Reading a minibinder's interface with an IstB-like ATP-binding protein

The starting design is a 64-residue minibinder that lays two helices against an IstB-like ATP-binding protein from Erysipelotrichales, possibly a single domain of it. All structures and outcomes here are computed, not measured.

Target sequence: MEELATNNYIERGLNIIFVGASGCGKTWLSNALGVHACRNRKTVLYIRLPELFSKFEEKRIQGKYNEYLKRLGKYDLLIIDEFLLKPTNESERSDLLELMEIRCNRKSTTFCSQYSFDGWHQLLDGGPIADAILDRIINSSYLITLHGKSLREEYSRIKQ

Starting binder: MSPEEIERLMERTFDKMLERFLAFAIEVQRRGGSEEEEEIQDEMFEALKAFADFMAAFERRLRQ

Here is the predicted structure of the unmutated complex.
Amino acid sequence: MEELATNNYIERGLNIIFVGASGCGKTWLSNALGVHACRNRKTVLYIRLPELFSKFEEKRIQGKYNEYLKRLGKYDLLIIDEFLLKPTNESERSDLLELMEIRCNRKSTTFCSQYSFDGWHQLLDGGPIADAILDRIINSSYLITLHGKSLREEYSRIKQ
Amino acid sequence: MSPEEIERLMERTFDKMLERFLAFAIEVQRRGGSEEEEEIQDEMFEALKAFADFMAAFERRLRQ
């Protein structure tokens, strides 16, 4: 029972979605889980979605797209921060689909976002590709809403 | 206990708190939790953050 929540989801390839306002602790919590996973000998990558999109373009130009995609598919835990905070273009949607396809039901992905599934659908342009992406995420995901105070508030300096 | 032994104990305690928080949050989501259960989840999250702050303060004292 106790091991189900933190290591079992990674071994089972189940996703976690943290939804909450900016500064509520999503990034902090996802990084704490990443550190915990590393201490339990899991391979972990943390990356922000805009950076991930830029990396895909960089690797595409270098002729290393497939190599990079395979590497992303092998991480035990992939943490994607700032997930779908703005509209996507066709190339970005295609890259997300490929990534979710290679990870779906095989490896665990954690998403940190201010929006939930309806917002994601709109930001993915609302068509069949959006549906395909979300289908690969939703079916094996736990959605956890966070309402906490920000650790980055000016009050964090006072708590010392 | 040495300061180093205390630090390791706090780290293990934090890891257990983190595991229990995630387990609780997942269970609440799976069952469709009540407003009361959401409040408990929020309090557990705040406690987790507060304990991390305490650990950071302790580590600073060890290195001064």

On the binder's first helix, Phe14, Leu18 and Phe21 cover a target helix bearing Trp28, Leu29, Ala32, Leu33 and His36, while Ala25, Ile26 and Gln29 meet the target strand at Tyr142 to Ile144. The second helix places Phe45, Leu48, Lys49 and Ala52 around the target's Trp28, and Asp42 by its His147 loop. Each variant is compared with the parent sequence, meaning the best design so far.

Against the parent sequence, the variant with asparagine in place of Leu18, histidine in place of Glu19 and glutamine in place of Glu46 is predicted to lose heavily on affinity. No reliable pose emerges. Binder Leu18 normally covers the target's Ala32, Leu33 and His36, a largely nonpolar patch that may suit asparagine poorly, though both replaced glutamates also made hydrogen bonds.

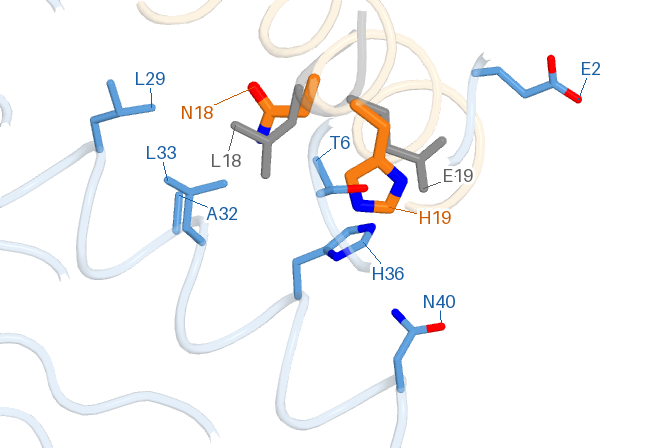
Binder replacements Glu19 to histidine and Leu18 to asparagine, overlaid on the parent's pose near target Leu33 and His36, with old side chains gray, new ones orange and target residues blue. The close-ups each come from a single predicted structure, whose polar contacts are dashed; the description keeps to bonds found in a majority of the models.

Swap in valine in place of Leu18 and leucine in place of Phe45, and the binder ends up much weaker in the prediction. The shorter valine only grazes the target's Leu33. The new leucine keeps the target's Trp28 and Leu29 but no longer reaches Gly25 or Leu146, and binder Asp42 loses its hydrogen bond to the target's His147.

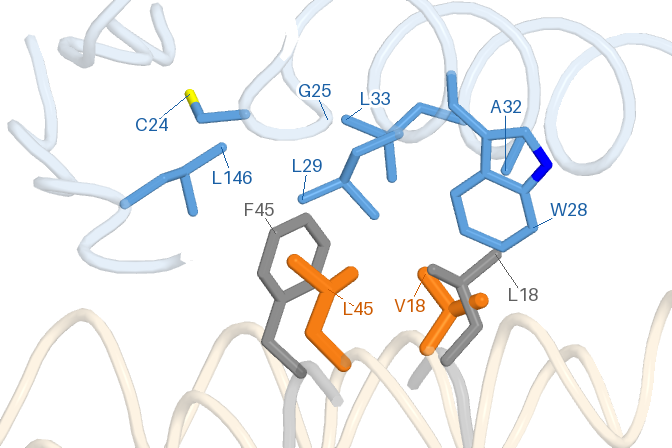
Binder Phe45 to leucine and Leu18 to valine, near target Trp28, Leu29 and Leu33.

Putting glycine in place of Glu19, isoleucine in place of Ala23 and asparagine in place of Gln29 seems to do little to predicted affinity. Glycine gives up the hydrogen bond to the target's His36, while isoleucine reaches its Glu3 and asparagine hydrogen-bonds to the backbone of its Thr145. Gains and losses may cancel, and the parent sequence stays.

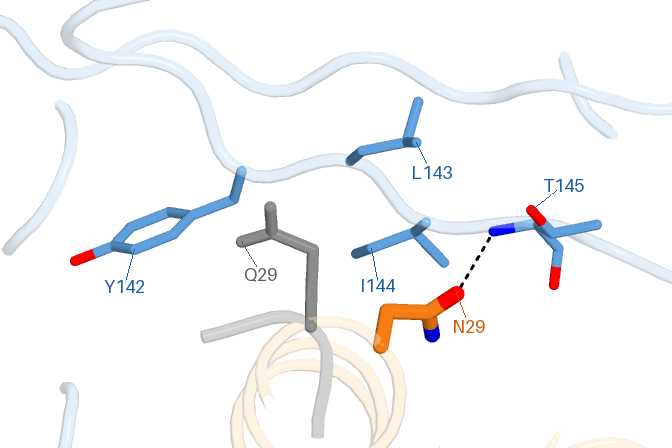
Binder Gln29 to asparagine, beside target Tyr142 through Thr145.

With leucine in place of Phe14 and glutamate in place of Leu48, the variant falls far behind the parent sequence on computed affinity. Its placement is uncertain. Both original side chains lie against the target's Trp28, so a smaller group on one side of that ring and a charge on the other plausibly spoil its hydrophobic cover.

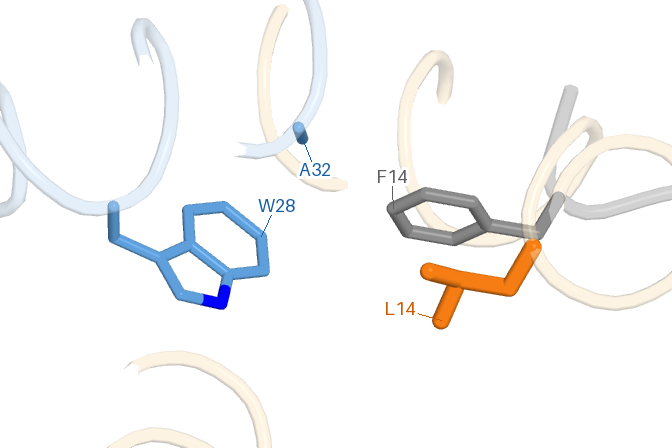
Binder Phe14 to leucine, beside target Trp28 and Ala32.

Bring in methionine in place of Leu18, glycine in place of Ala23 and proline in place of Ala25, and the binder is expected to be far weaker. It has no dependable pose. Proline lacks the backbone NH a helix needs and glycine favors disorder, so the helix facing the target's Ile144 may suffer regardless of the methionine.

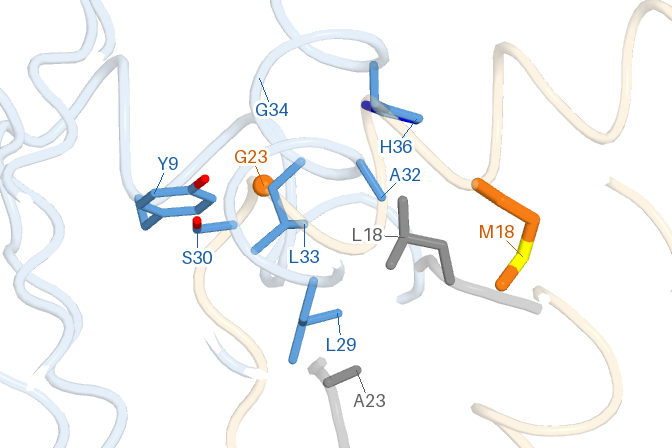
Binder Leu18 to methionine and Ala23 to glycine, overlaid on the parent's pose near target Ala32, Leu33 and His36.

Having glycine in place of Ala25 and methionine in place of Leu48 seems to hurt predicted binding badly. Methionine still rests on the target's Trp28, but glycine scarcely reaches its Ile144, which the alanine methyl covered. That small contact loss hardly explains the drop, and a looser helix may contribute.

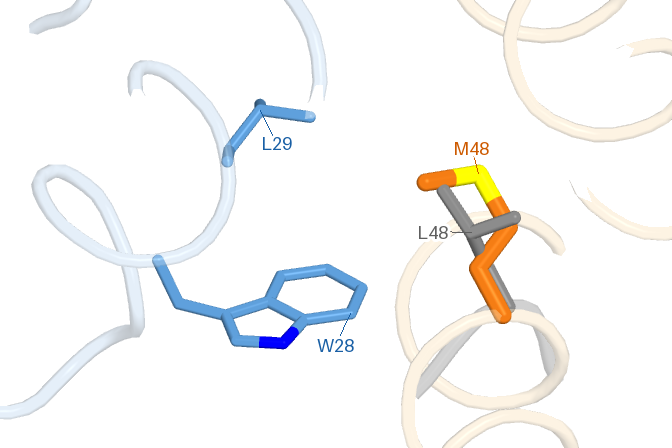
Binder Leu48 to methionine, beside target Trp28 and Leu29.

The variant with tyrosine in place of Phe14, isoleucine in place of Leu48 and leucine in place of Arg60 loses to the parent sequence by a wide predicted margin. Tyrosine and isoleucine both retain the target's Trp28, but tyrosine misses its Ala32, and binder Leu18 slips off its His36. Binder position 60 makes no lasting contact either way. Exact shape may matter around the tryptophan.

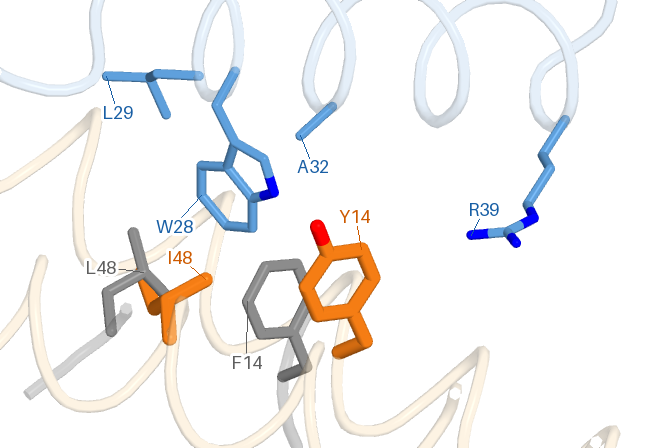
Binder Phe14 to tyrosine and Leu48 to isoleucine, near target Trp28 and Ala32.

Introduce phenylalanine in place of Leu18 and serine in place of Asp42, and modelled binding ends up much weaker. No trustworthy pose is found. The ring may fit poorly against the target's Ala32 and Leu33, while serine may be too short to keep aspartate's hydrogen bond to its His147.

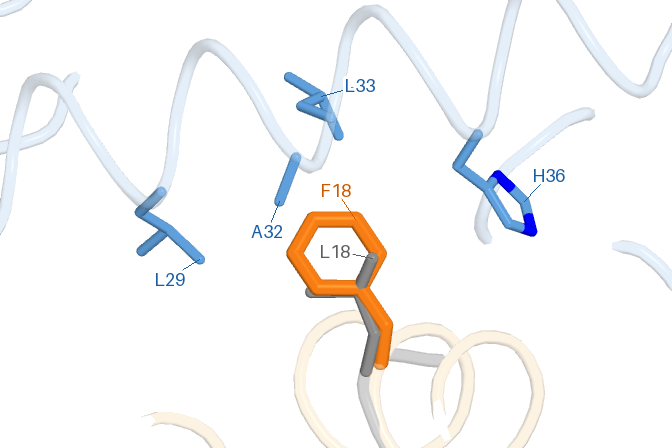
Binder Leu18 to phenylalanine, among target Leu29, Ala32, Leu33 and His36.

Using tyrosine in place of Phe14 and leucine in place of Glu38 appears to hurt predicted affinity severely. The binder's position is unresolved. Its Glu38 only brushed the target's His147, so suspicion falls on the hydroxyl added near the target's Trp28 and Ala32, although the replacements are not tested separately.

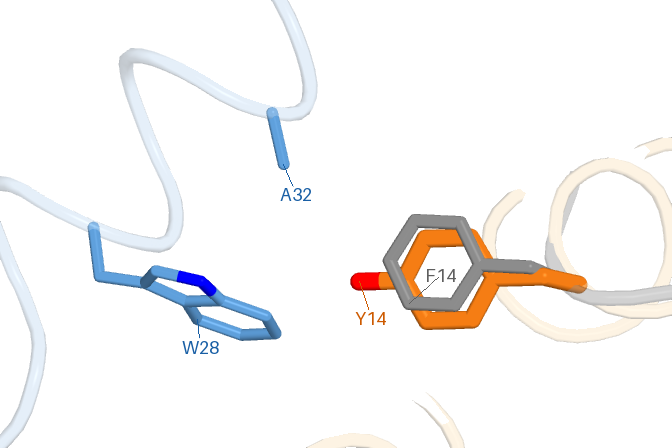
Binder Phe14 to tyrosine, overlaid on the parent's pose beside target Trp28 and Ala32.

Against the parent sequence, the variant with leucine in place of Phe14, histidine in place of Glu19 and serine in place of Ile26 loses greatly on predicted affinity. The binder shifts, and the leucine holds no steady contact. Histidine meets the target's Thr6 instead of His36, while serine still touches its Tyr142. A new salt bridge from binder Glu11 to the target's Arg39 apparently cannot compensate.

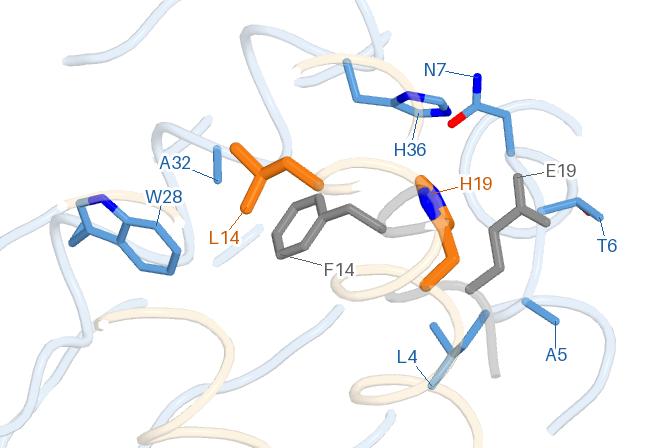
Binder Glu19 to histidine and Phe14 to leucine, near target Thr6, Trp28 and His36.

Swap in glutamine in place of Glu11 and threonine in place of Gln29, and the binder is predicted to end up stronger. Glutamine settles against the target's Arg39, where glutamate had no steady contact. Threonine packs against the target's Leu143 and Ile144 and hydrogen-bonds to the Thr145 backbone, a dual role suited to its methyl and hydroxyl.

The pose shifts, bringing binder Leu22 onto target Phe18, Ile26 onto target Ile144 and Glu38 onto target His147. Binder Leu18 leaves target Leu33 and His36, and binder Glu19 loses its hydrogen bond. Asparagine made the same strand contacts in a variant that only tied, so those contacts alone may not explain the gain. Both replacements are carried into the new parent sequence.

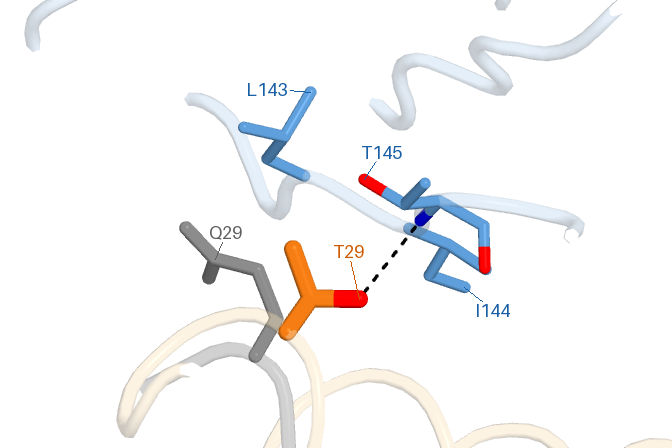
Binder Gln29 to threonine beside target Leu143, Ile144 and Thr145, with the old binder overlaid on the new pose.

Placing arginine in place of Ala23 and tryptophan in place of Glu38 seems to leave computed affinity about level. Arginine reaches the target's Met1, and tryptophan touches its Thr145 as well as His147. Extra contact at these edges appears to buy little, and neither replacement is kept.

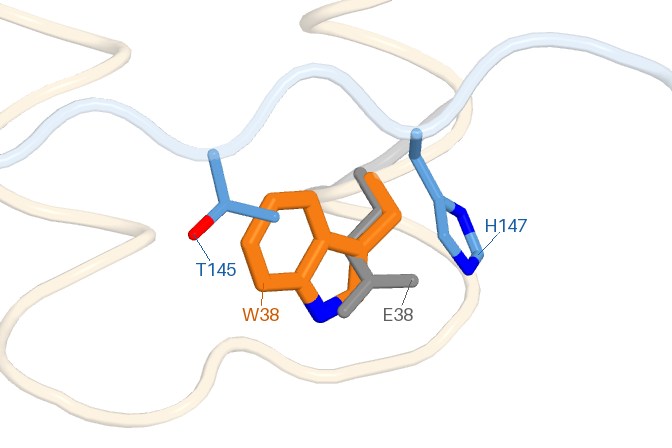
Binder Glu38 to tryptophan, beside target Thr145 and His147.

The variant with lysine in place of Glu39 and arginine in place of Glu43 roughly ties the parent sequence on predicted affinity. Binder Glu39 only skimmed the target's Lys149, and neither new side chain makes a lasting contact. That probably explains why the charge reversals matter so little. The parent sequence is unchanged.

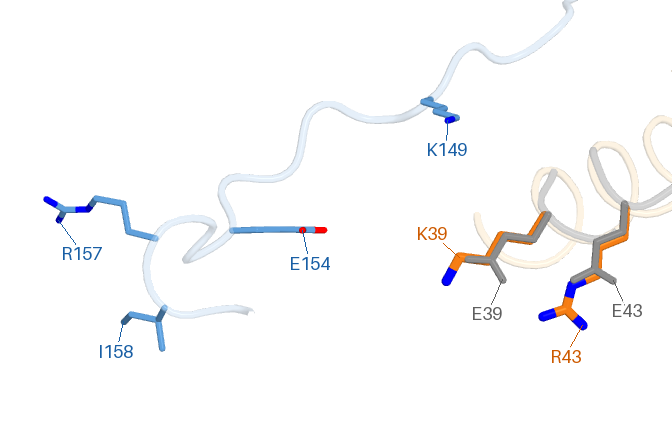
Binder Glu39 to lysine and Glu43 to arginine, near target Lys149, Glu154 and Arg157.

Try glutamate in place of Arg20, phenylalanine in place of Ala25 and arginine in place of Lys49, and the binder becomes far weaker in the model. No credible pose results. Binder Arg20 had no steady contact and arginine resembles the lysine lying on the target's Trp28, so a bulky ring crowding the target's Ile144 is the likeliest cause.

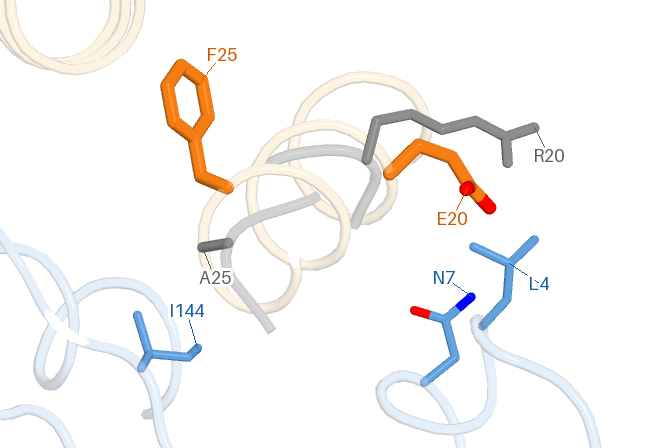
Binder Ala25 to phenylalanine and Arg20 to glutamate, overlaid on the parent's pose near target Leu4, Asn7 and Ile144.

Combining arginine in place of Ala23, asparagine in place of Asp42 and leucine in place of Phe45 seems to help predicted binding. Asparagine packs against the target's His147 and hydrogen-bonds to its backbone, perhaps because an amide can donate as well as accept. Leucine keeps the target's Trp28 and Leu29 while releasing Gly25, and arginine only grazes its Glu3 and Leu4.

No single replacement can take the credit, and all three enter the parent sequence. The same leucine appeared earlier in a losing variant, so that loss may reflect the accompanying valine or the different background.

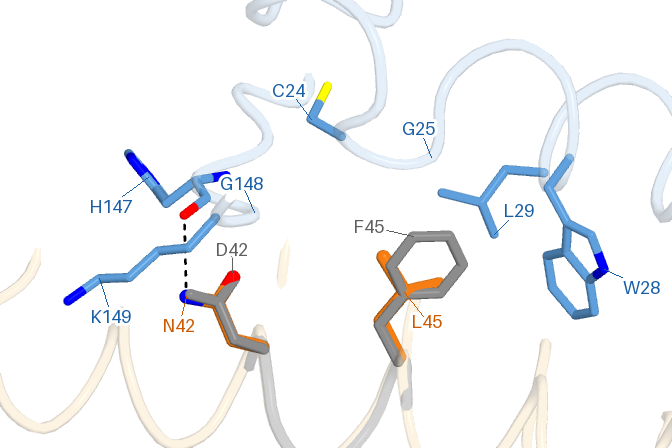
Binder Phe45 to leucine and Asp42 to asparagine, near target Trp28, Leu29 and His147.

Against this parent sequence, the variant with glycine in place of Glu19 and arginine in place of Leu45 is expected to lose heavily on affinity. It has no settled pose. Binder Glu19, now on the target's Ala5, was replaced by glycine in an earlier tie, which points toward the charged arginine disrupting the packing on the target's Trp28 and Leu29.

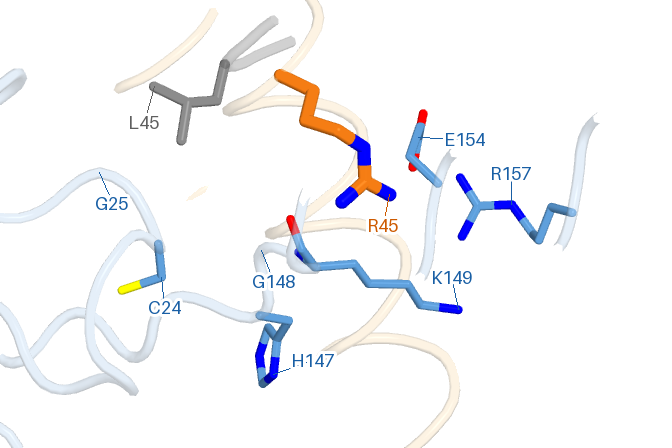
Binder Leu45 to arginine, overlaid on the parent's pose near target Cys24, Gly25 and His147.

Swap in serine in place of Glu19, glycine in place of Asn42 and leucine in place of Ala52, and predicted binding ends up much weaker. Again the pose is uncertain. Glycine removes the amide that met the target's His147, leucine may crowd its Trp28, which alanine just brushed, and serine shortens the reach toward its Ala5. Any of these could contribute.

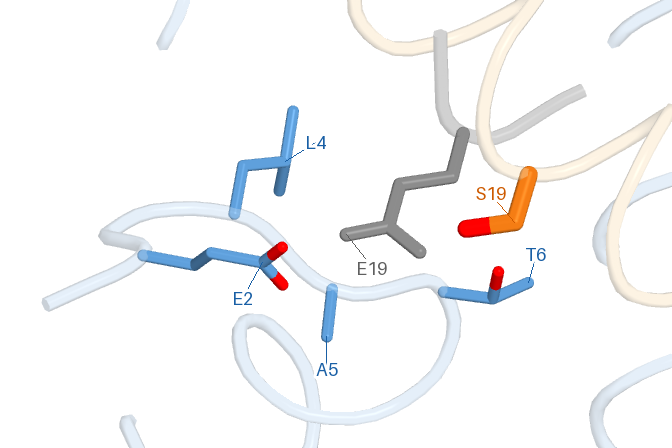
Binder Glu19 to serine, overlaid on the parent's pose near target Leu4, Ala5 and Thr6.

The best design overall carries Gln11, Arg23, Thr29, Asn42 and Leu45. It has a confidently modelled interface and is predicted to bind better than the starting design.

Final binder: MSPEEIERLMQRTFDKMLERFLRFAIEVTRRGGSEEEEEIQNEMLEALKAFADFMAAFERRLRQ

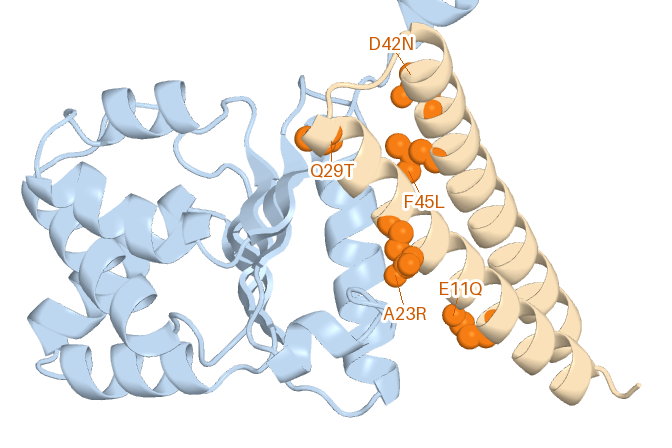
The final complex, with the target pale blue, the binder pale orange and side chains that differ from the start as orange spheres.

The predictions favor a close hydrophobic cover for the target's Trp28, Leu29 and Leu33, supplied by binder Phe14, Leu18, Phe21, Leu45 and Leu48. Along the target strand, they favor a small alanine at binder position 25 and isoleucine at 26 against Ile144, with threonine at 29 and glutamine at 41 bonding to the Thr145 backbone. Neutral amides at binder positions 11 and 42 suit the target's Arg39 and His147 in the best design, while binder positions 23, 38, 39 and 43 look tolerant.

Because replacements always come in groups, each warning is an inference. The predictions argue against charges at binder positions 45 and 48, against reshaping Phe14, Leu18 or Leu48, against glycine, proline or a large ring at 25, and against shrinking 42 to serine or glycine.